# Side-chain changes in a minibinder against Immunity protein 8

The target was Immunity protein 8 of a polymorphic toxin system, from unclassified Frondihabitans.

Target sequence: MTSQWTVQRFFDEIVPSAVLPAIATLLTPSERASVRIRIVDWEGADVSGETPIGENELMLEVTVLGEACGQYLFAPESVEEFERRFYNGLQDFISESTFGWGQLRGPVLPLSLDES

Starting binder sequence: SKTLLREFFREVARNFPERSSSEVRMLNLIREVYRTTGDETIVKPLMSEFIEVASELKRRREERRRRRQ

All structures and binding outcomes reported here were computed, and none was measured.

## Design 1

The variant combining F9->A, V24->G and R61->M was predicted to bind far more weakly than the starting binder, which remained the current lead. One change fell in each helix: F9 had rested on target W42, V24 on target A68 and C69, and R61 had paired with target E96. No reliable complex emerged, so the loss could not be apportioned.

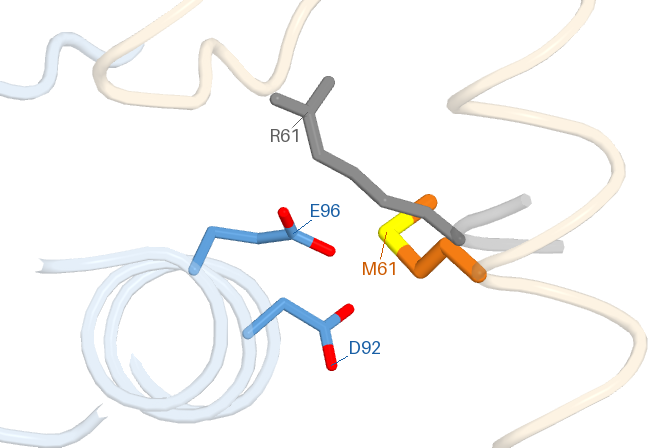
R61->M, with the old side chain in gray, the new in orange, and target D92 and E96 in blue. In every panel, a dashed line is a polar contact in that particular model; the text counts only contacts that most of the models share.

## Design 2

After R35->M in helix 2, predicted affinity was about that of the current lead. The arginine had made no lasting contact, and although methionine reached target E43, the change was not kept.

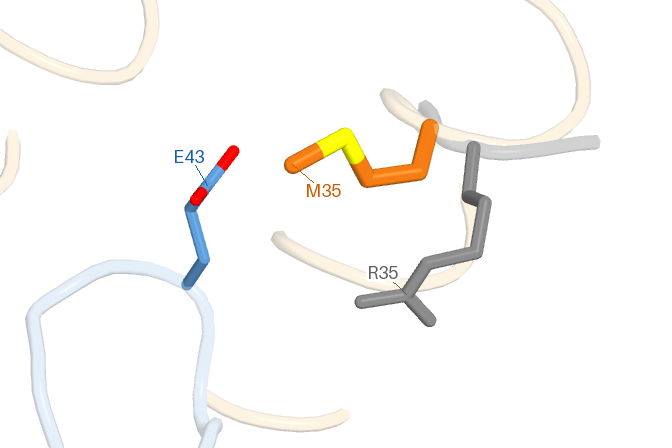
R35->M beside target E43.

## Design 3

Modelling placed A13->R, P17->R and R31->E together far below the current lead. A13 in helix 1 and P17 in the following loop had both engaged target Y72, while R31 in helix 2 had lain against target E43. Crowding near Y72 or repulsion from E43 may have contributed, but the variant could not be positioned reliably.

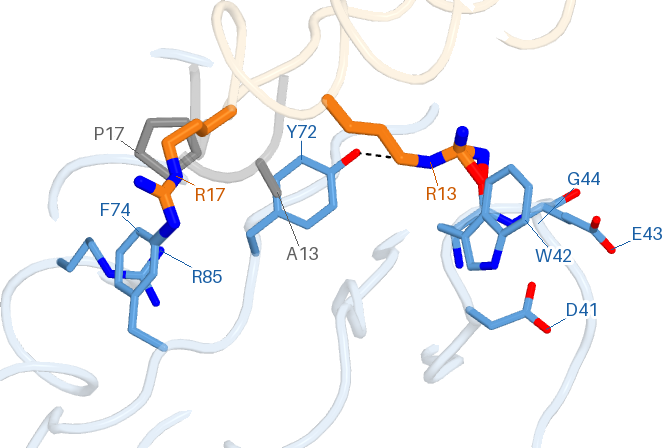
P17->R and A13->R, with target residues including Y72, F74 and R85.

## Design 4

The R6->Y variant was expected to bind on par with the current lead and was not adopted. This helix 1 position lost its salt bridge to target E57, but the ring lay against target W42 and E57, possibly compensating.

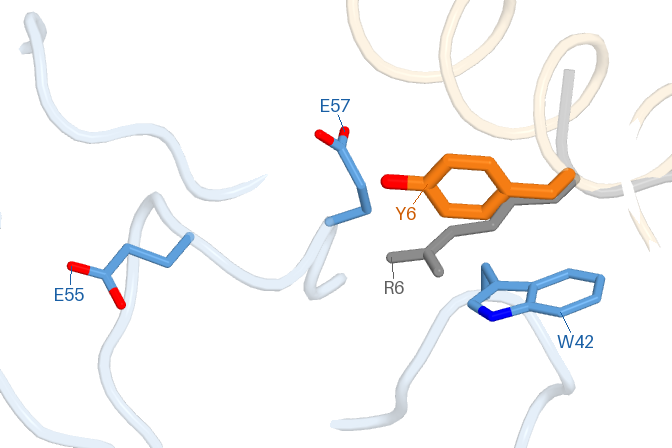
R6->Y with target W42, E55 and E57.

## Design 5

After L5->Y, R31->K and R64->K, the binder lost predicted affinity relative to the current lead. L5 had touched target W42, R31 had hydrogen-bonded to that residue's backbone, and R64 in helix 3 had bridged target D92 and E96. Charge was conserved, suggesting a problem of shape or hydrogen bonding, though no dependable structure was available to test this.

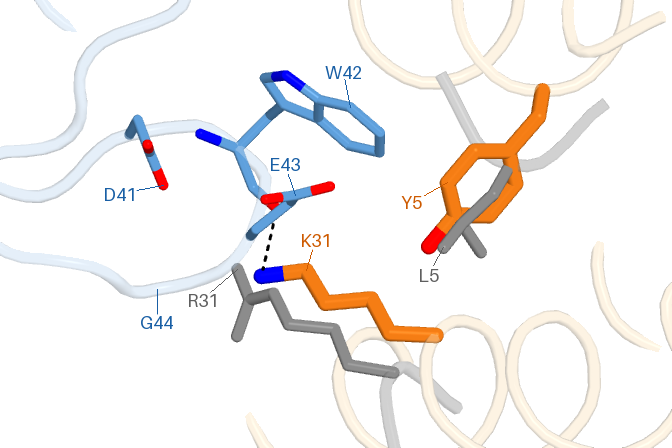
R31->K and L5->Y with target D41, W42, E43 and G44.

## Design 6

The prediction for E18->Q placed it far above the current lead, which it replaced. In the loop between helices 1 and 2, the glutamate had touched target Q71 while holding its negative charge near target D92. Glutamine kept the first contact, added one with target G89, and hydrogen-bonded to D92. Exchanging repulsion for a hydrogen bond probably explained the gain.

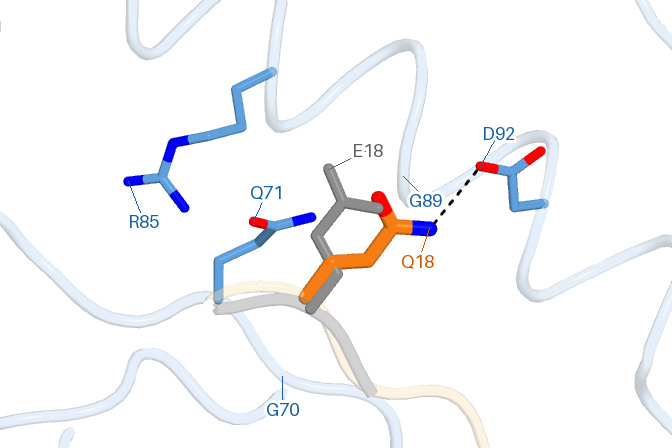
E18->Q with target Q71, G89 and D92 among its neighbours.

## Design 7

The R19->L variant was predicted to bind more strongly than the current lead and was carried forward. This loop residue kept its backbone hydrogen bond to target G70, while its packing moved from target M59 to Y72. Binder V12 also met Y72, suggesting that leucine helped form a small hydrophobic cluster around the ring.

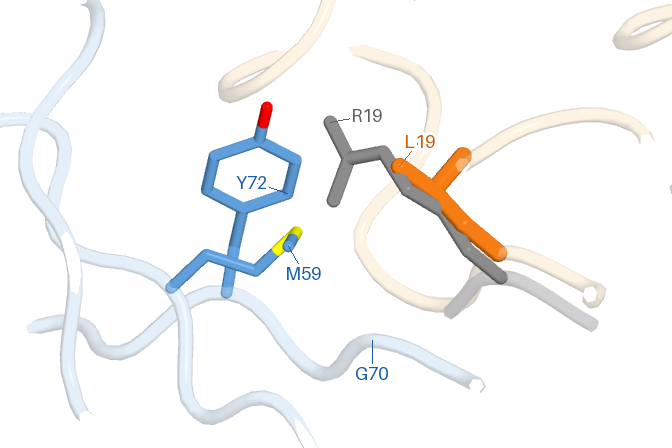
R19->L with target M59, G70 and Y72.

## Design 8

After L27->M, R61->M and R68->P, computed affinity fell below that of the current lead. Position 27 in helix 2 still only grazed target Y72. In helix 3, M61 lost the salt bridge to target E96, and P68 gave up contact with target L104 and V108. Either loss, or distortion of the helix by proline, could have been responsible.

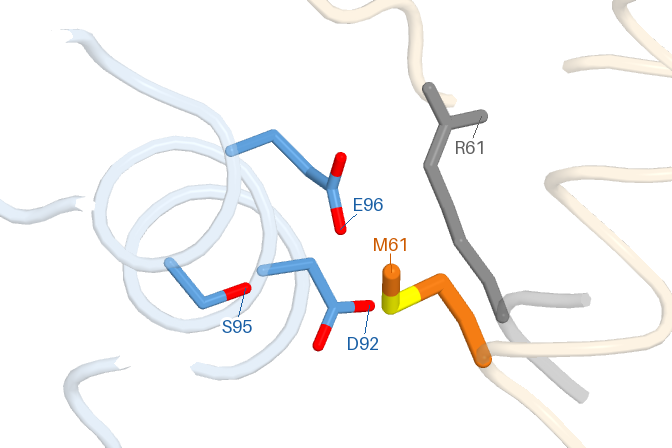
R61->M with target D92, S95 and E96.

## Design 9

Modelling put A13->G, R66->E and R68->W together level with the current lead, which was retained. The tryptophan spread across target Q91, S95, L104 and V108. However, G13 lost alanine's packing against target E57 and Y72, and E66 in helix 3 made no stable contact. Gains and losses may have cancelled.

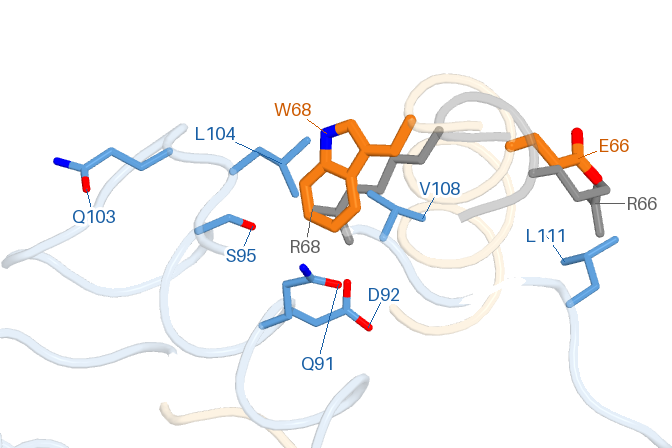
R68->W and R66->E, with target residues including Q91, S95, L104, V108 and L111.

## Design 10

The variant carrying Q18->D, S20->G and R68->W was predicted to bind more strongly and became the current lead. D18 formed a salt bridge with target R85, so this shorter acid apparently avoided the repulsion that glutamate had met at target D92. G20 in the loop made only glancing contacts, and W68 again covered target Q91, S95, L104 and V108. No single change could be credited.

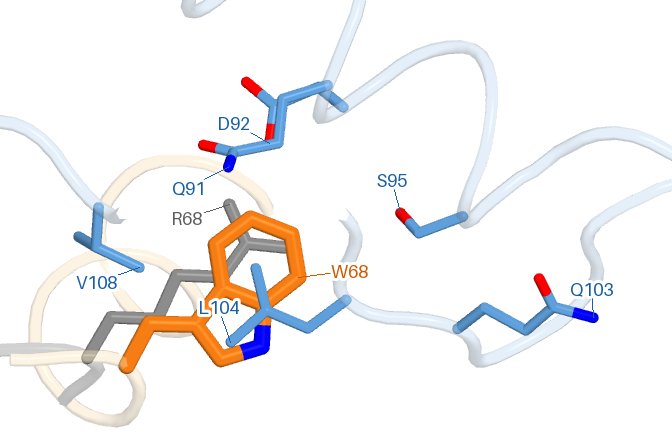
R68->W with target Q91, D92, S95, Q103, L104 and V108.

## Design 11

After K2->Y near the N-terminus, modelled affinity roughly matched the current lead, and lysine was kept. Tyrosine preserved contact with target W42 and replaced a salt bridge to target E43 with a hydrogen bond, apparently an even exchange.

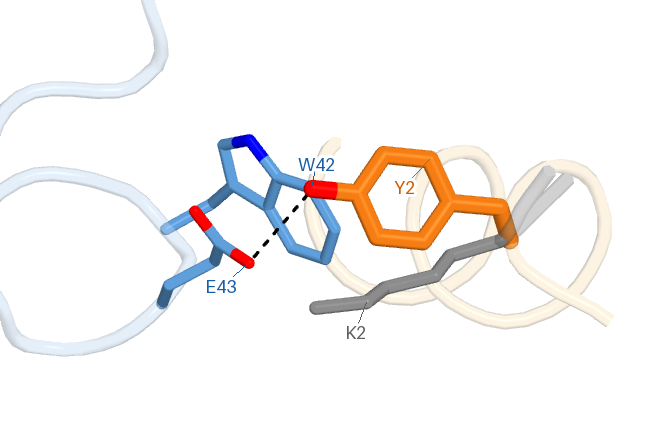
K2->Y with target W42 and E43.

## Design 12

The computation ranked L5->N, G20->K and R64->V together far below the current lead. N5 largely withdrew from target W42, and binder K2 lost its contacts there too. K20 put a long side chain against target G89, D92 and F93, while V64 gave up the salt bridges to target D92 and E96. Poorer cover of W42, crowding at the loop and lost charge pairing were all plausible causes.

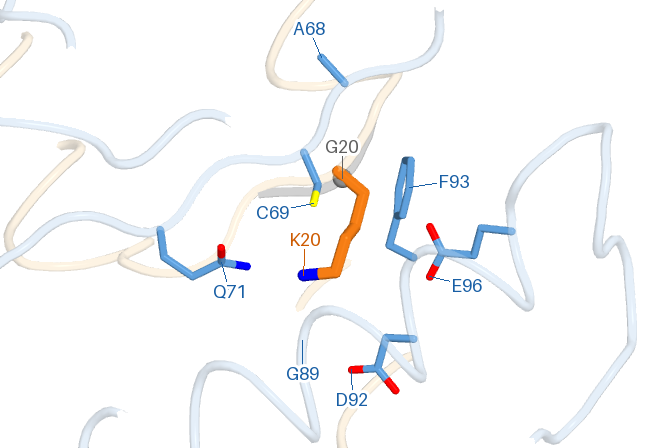
G20->K, with target residues including G89, D92 and F93.

## Design 13

The R6->K variant was expected to bind about as well as the current lead and was set aside. Lysine stayed against target W42 but did not pair with target E57, suggesting that this salt bridge contributed little.

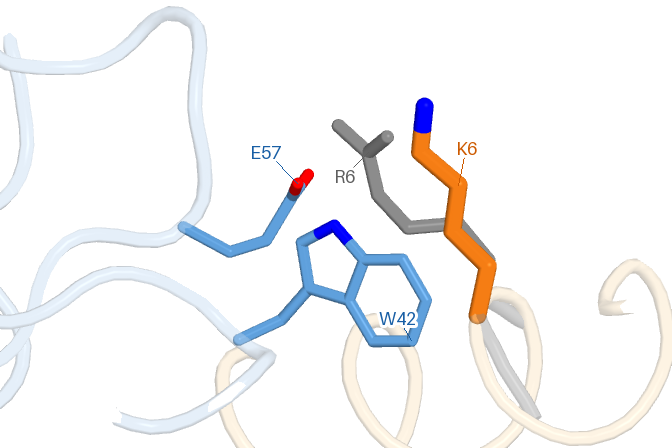
R6->K with target W42 and E57.

## Design 14

After D18->T, the binder showed predicted parity with the current lead, and aspartate stayed. Threonine traded the salt bridge to target R85 for packing and a hydrogen bond with target Q71. The loop position therefore seemed to accept different polar partners, provided no negative charge sat close to target D92.

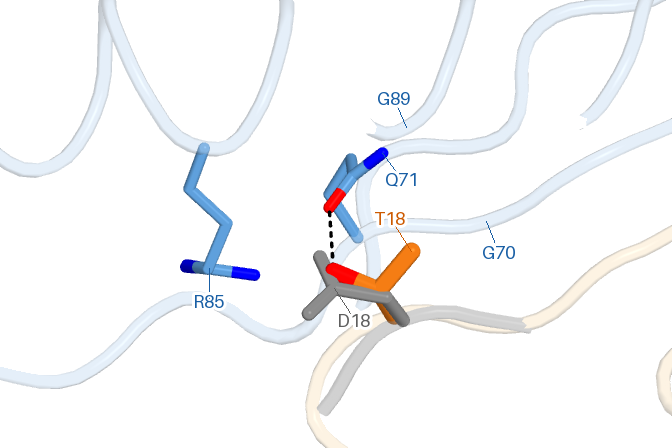
D18->T with target G70, Q71, R85 and G89.

## Design 15

Modelling placed R6->L level with the current lead, which was unchanged. Leucine touched target W42, as arginine, tyrosine and lysine had. Their similar outcomes implied that nonpolar contact with the ring was sufficient here, with or without a charge.

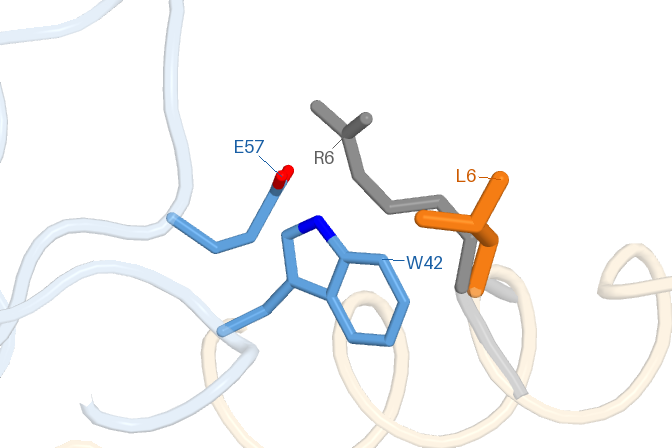
R6->L with target W42 and E57.

## Design 16

The R64->N variant was predicted to bind comparably to the current lead and was not retained. Asparagine lost both salt bridges to target D92 and E96, and binder W68 lost contact with target Q91 and S95. The contacts did not explain this tolerance, although binder R61 and R65 remained to pair with the same acids.

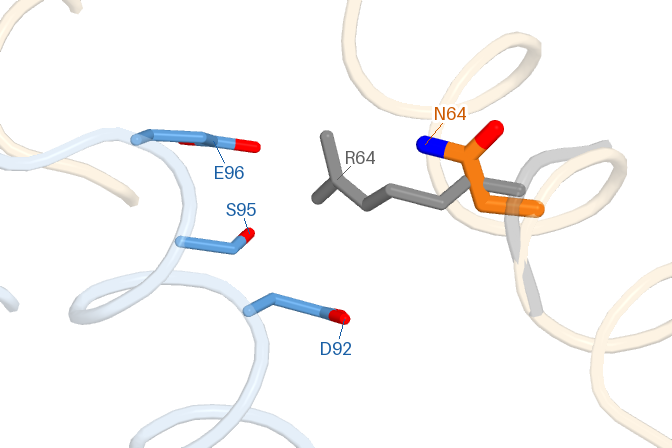
R64->N with target D92, S95 and E96.

## Design 17

After P17->I, S21->V and R31->F, the binder showed a large loss in predicted affinity against the current lead. The original residues had hydrogen-bonded to the target backbone at Y72, A68 and W42, respectively. Branched side chains may have disturbed the loop and the start of helix 2, and the phenylalanine ring offered no hydrogen-bond donor. Without a trustworthy bound model, these explanations remained tentative.

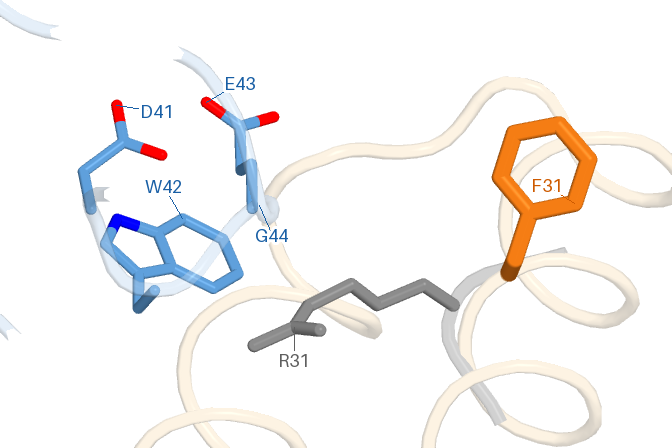
R31->F, overlaid on the earlier design's pose, with target D41, W42, E43 and G44.

## Design 18

The prediction for R31->H put it level with the current lead, and arginine was kept. Histidine preserved the hydrogen bond to the backbone of target W42 and the contact with target E43, suggesting that these mattered more than a full positive charge.

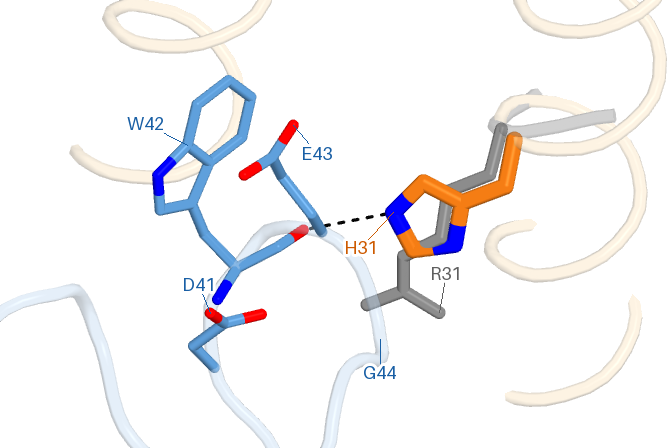
R31->H with target D41, W42, E43 and G44.

## Final binder and target preferences

Design 10 was the best overall, with predicted binding far stronger than at the start and a confidently modelled interface. Its net changes were E18->D, R19->L, S20->G and R68->W.

Final binder sequence: SKTLLREFFREVARNFPDLGSSEVRMLNLIREVYRTTGDETIVKPLMSEFIEVASELKRRREERRRRWQ

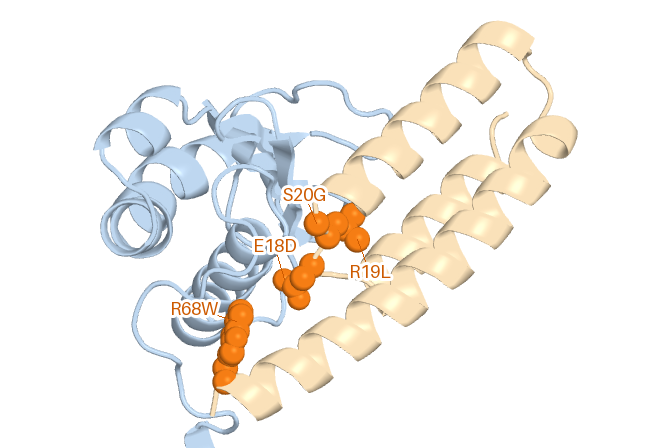
The final complex, with the target in pale blue, the binder in pale orange, and side chains that differ from the start as orange spheres.

The predictions favored a binder whose residues 17, 19 and 21 paired backbone to backbone with target Y72, G70 and A68. Both gains traceable to single changes arose in this stretch. Position 18 suited a polar side chain that either was neutral or directed its negative charge toward target R85, and position 19 suited leucine against target Y72.

On one side, binder K2, L5, R6 and F9 covered target W42, with varied side chains tolerated at positions 2 and 6, while arginine or histidine at position 31 bonded to its backbone. On the other, arginines 61, 64 and 65 faced target D92 and E96, although R64 alone was dispensable. Tryptophan at 68 fitted against target L104 and V108, but its separate benefit was not established.

The predictions most clearly disfavored an acid at position 18 lying close to target D92. On the weaker evidence of combined changes, they also argued against shrinking F9 or V24, replacing L5, P17 or R61, adding bulk at positions 13, 20 or 21, placing glutamate, lysine or phenylalanine at 31, and introducing proline at 68.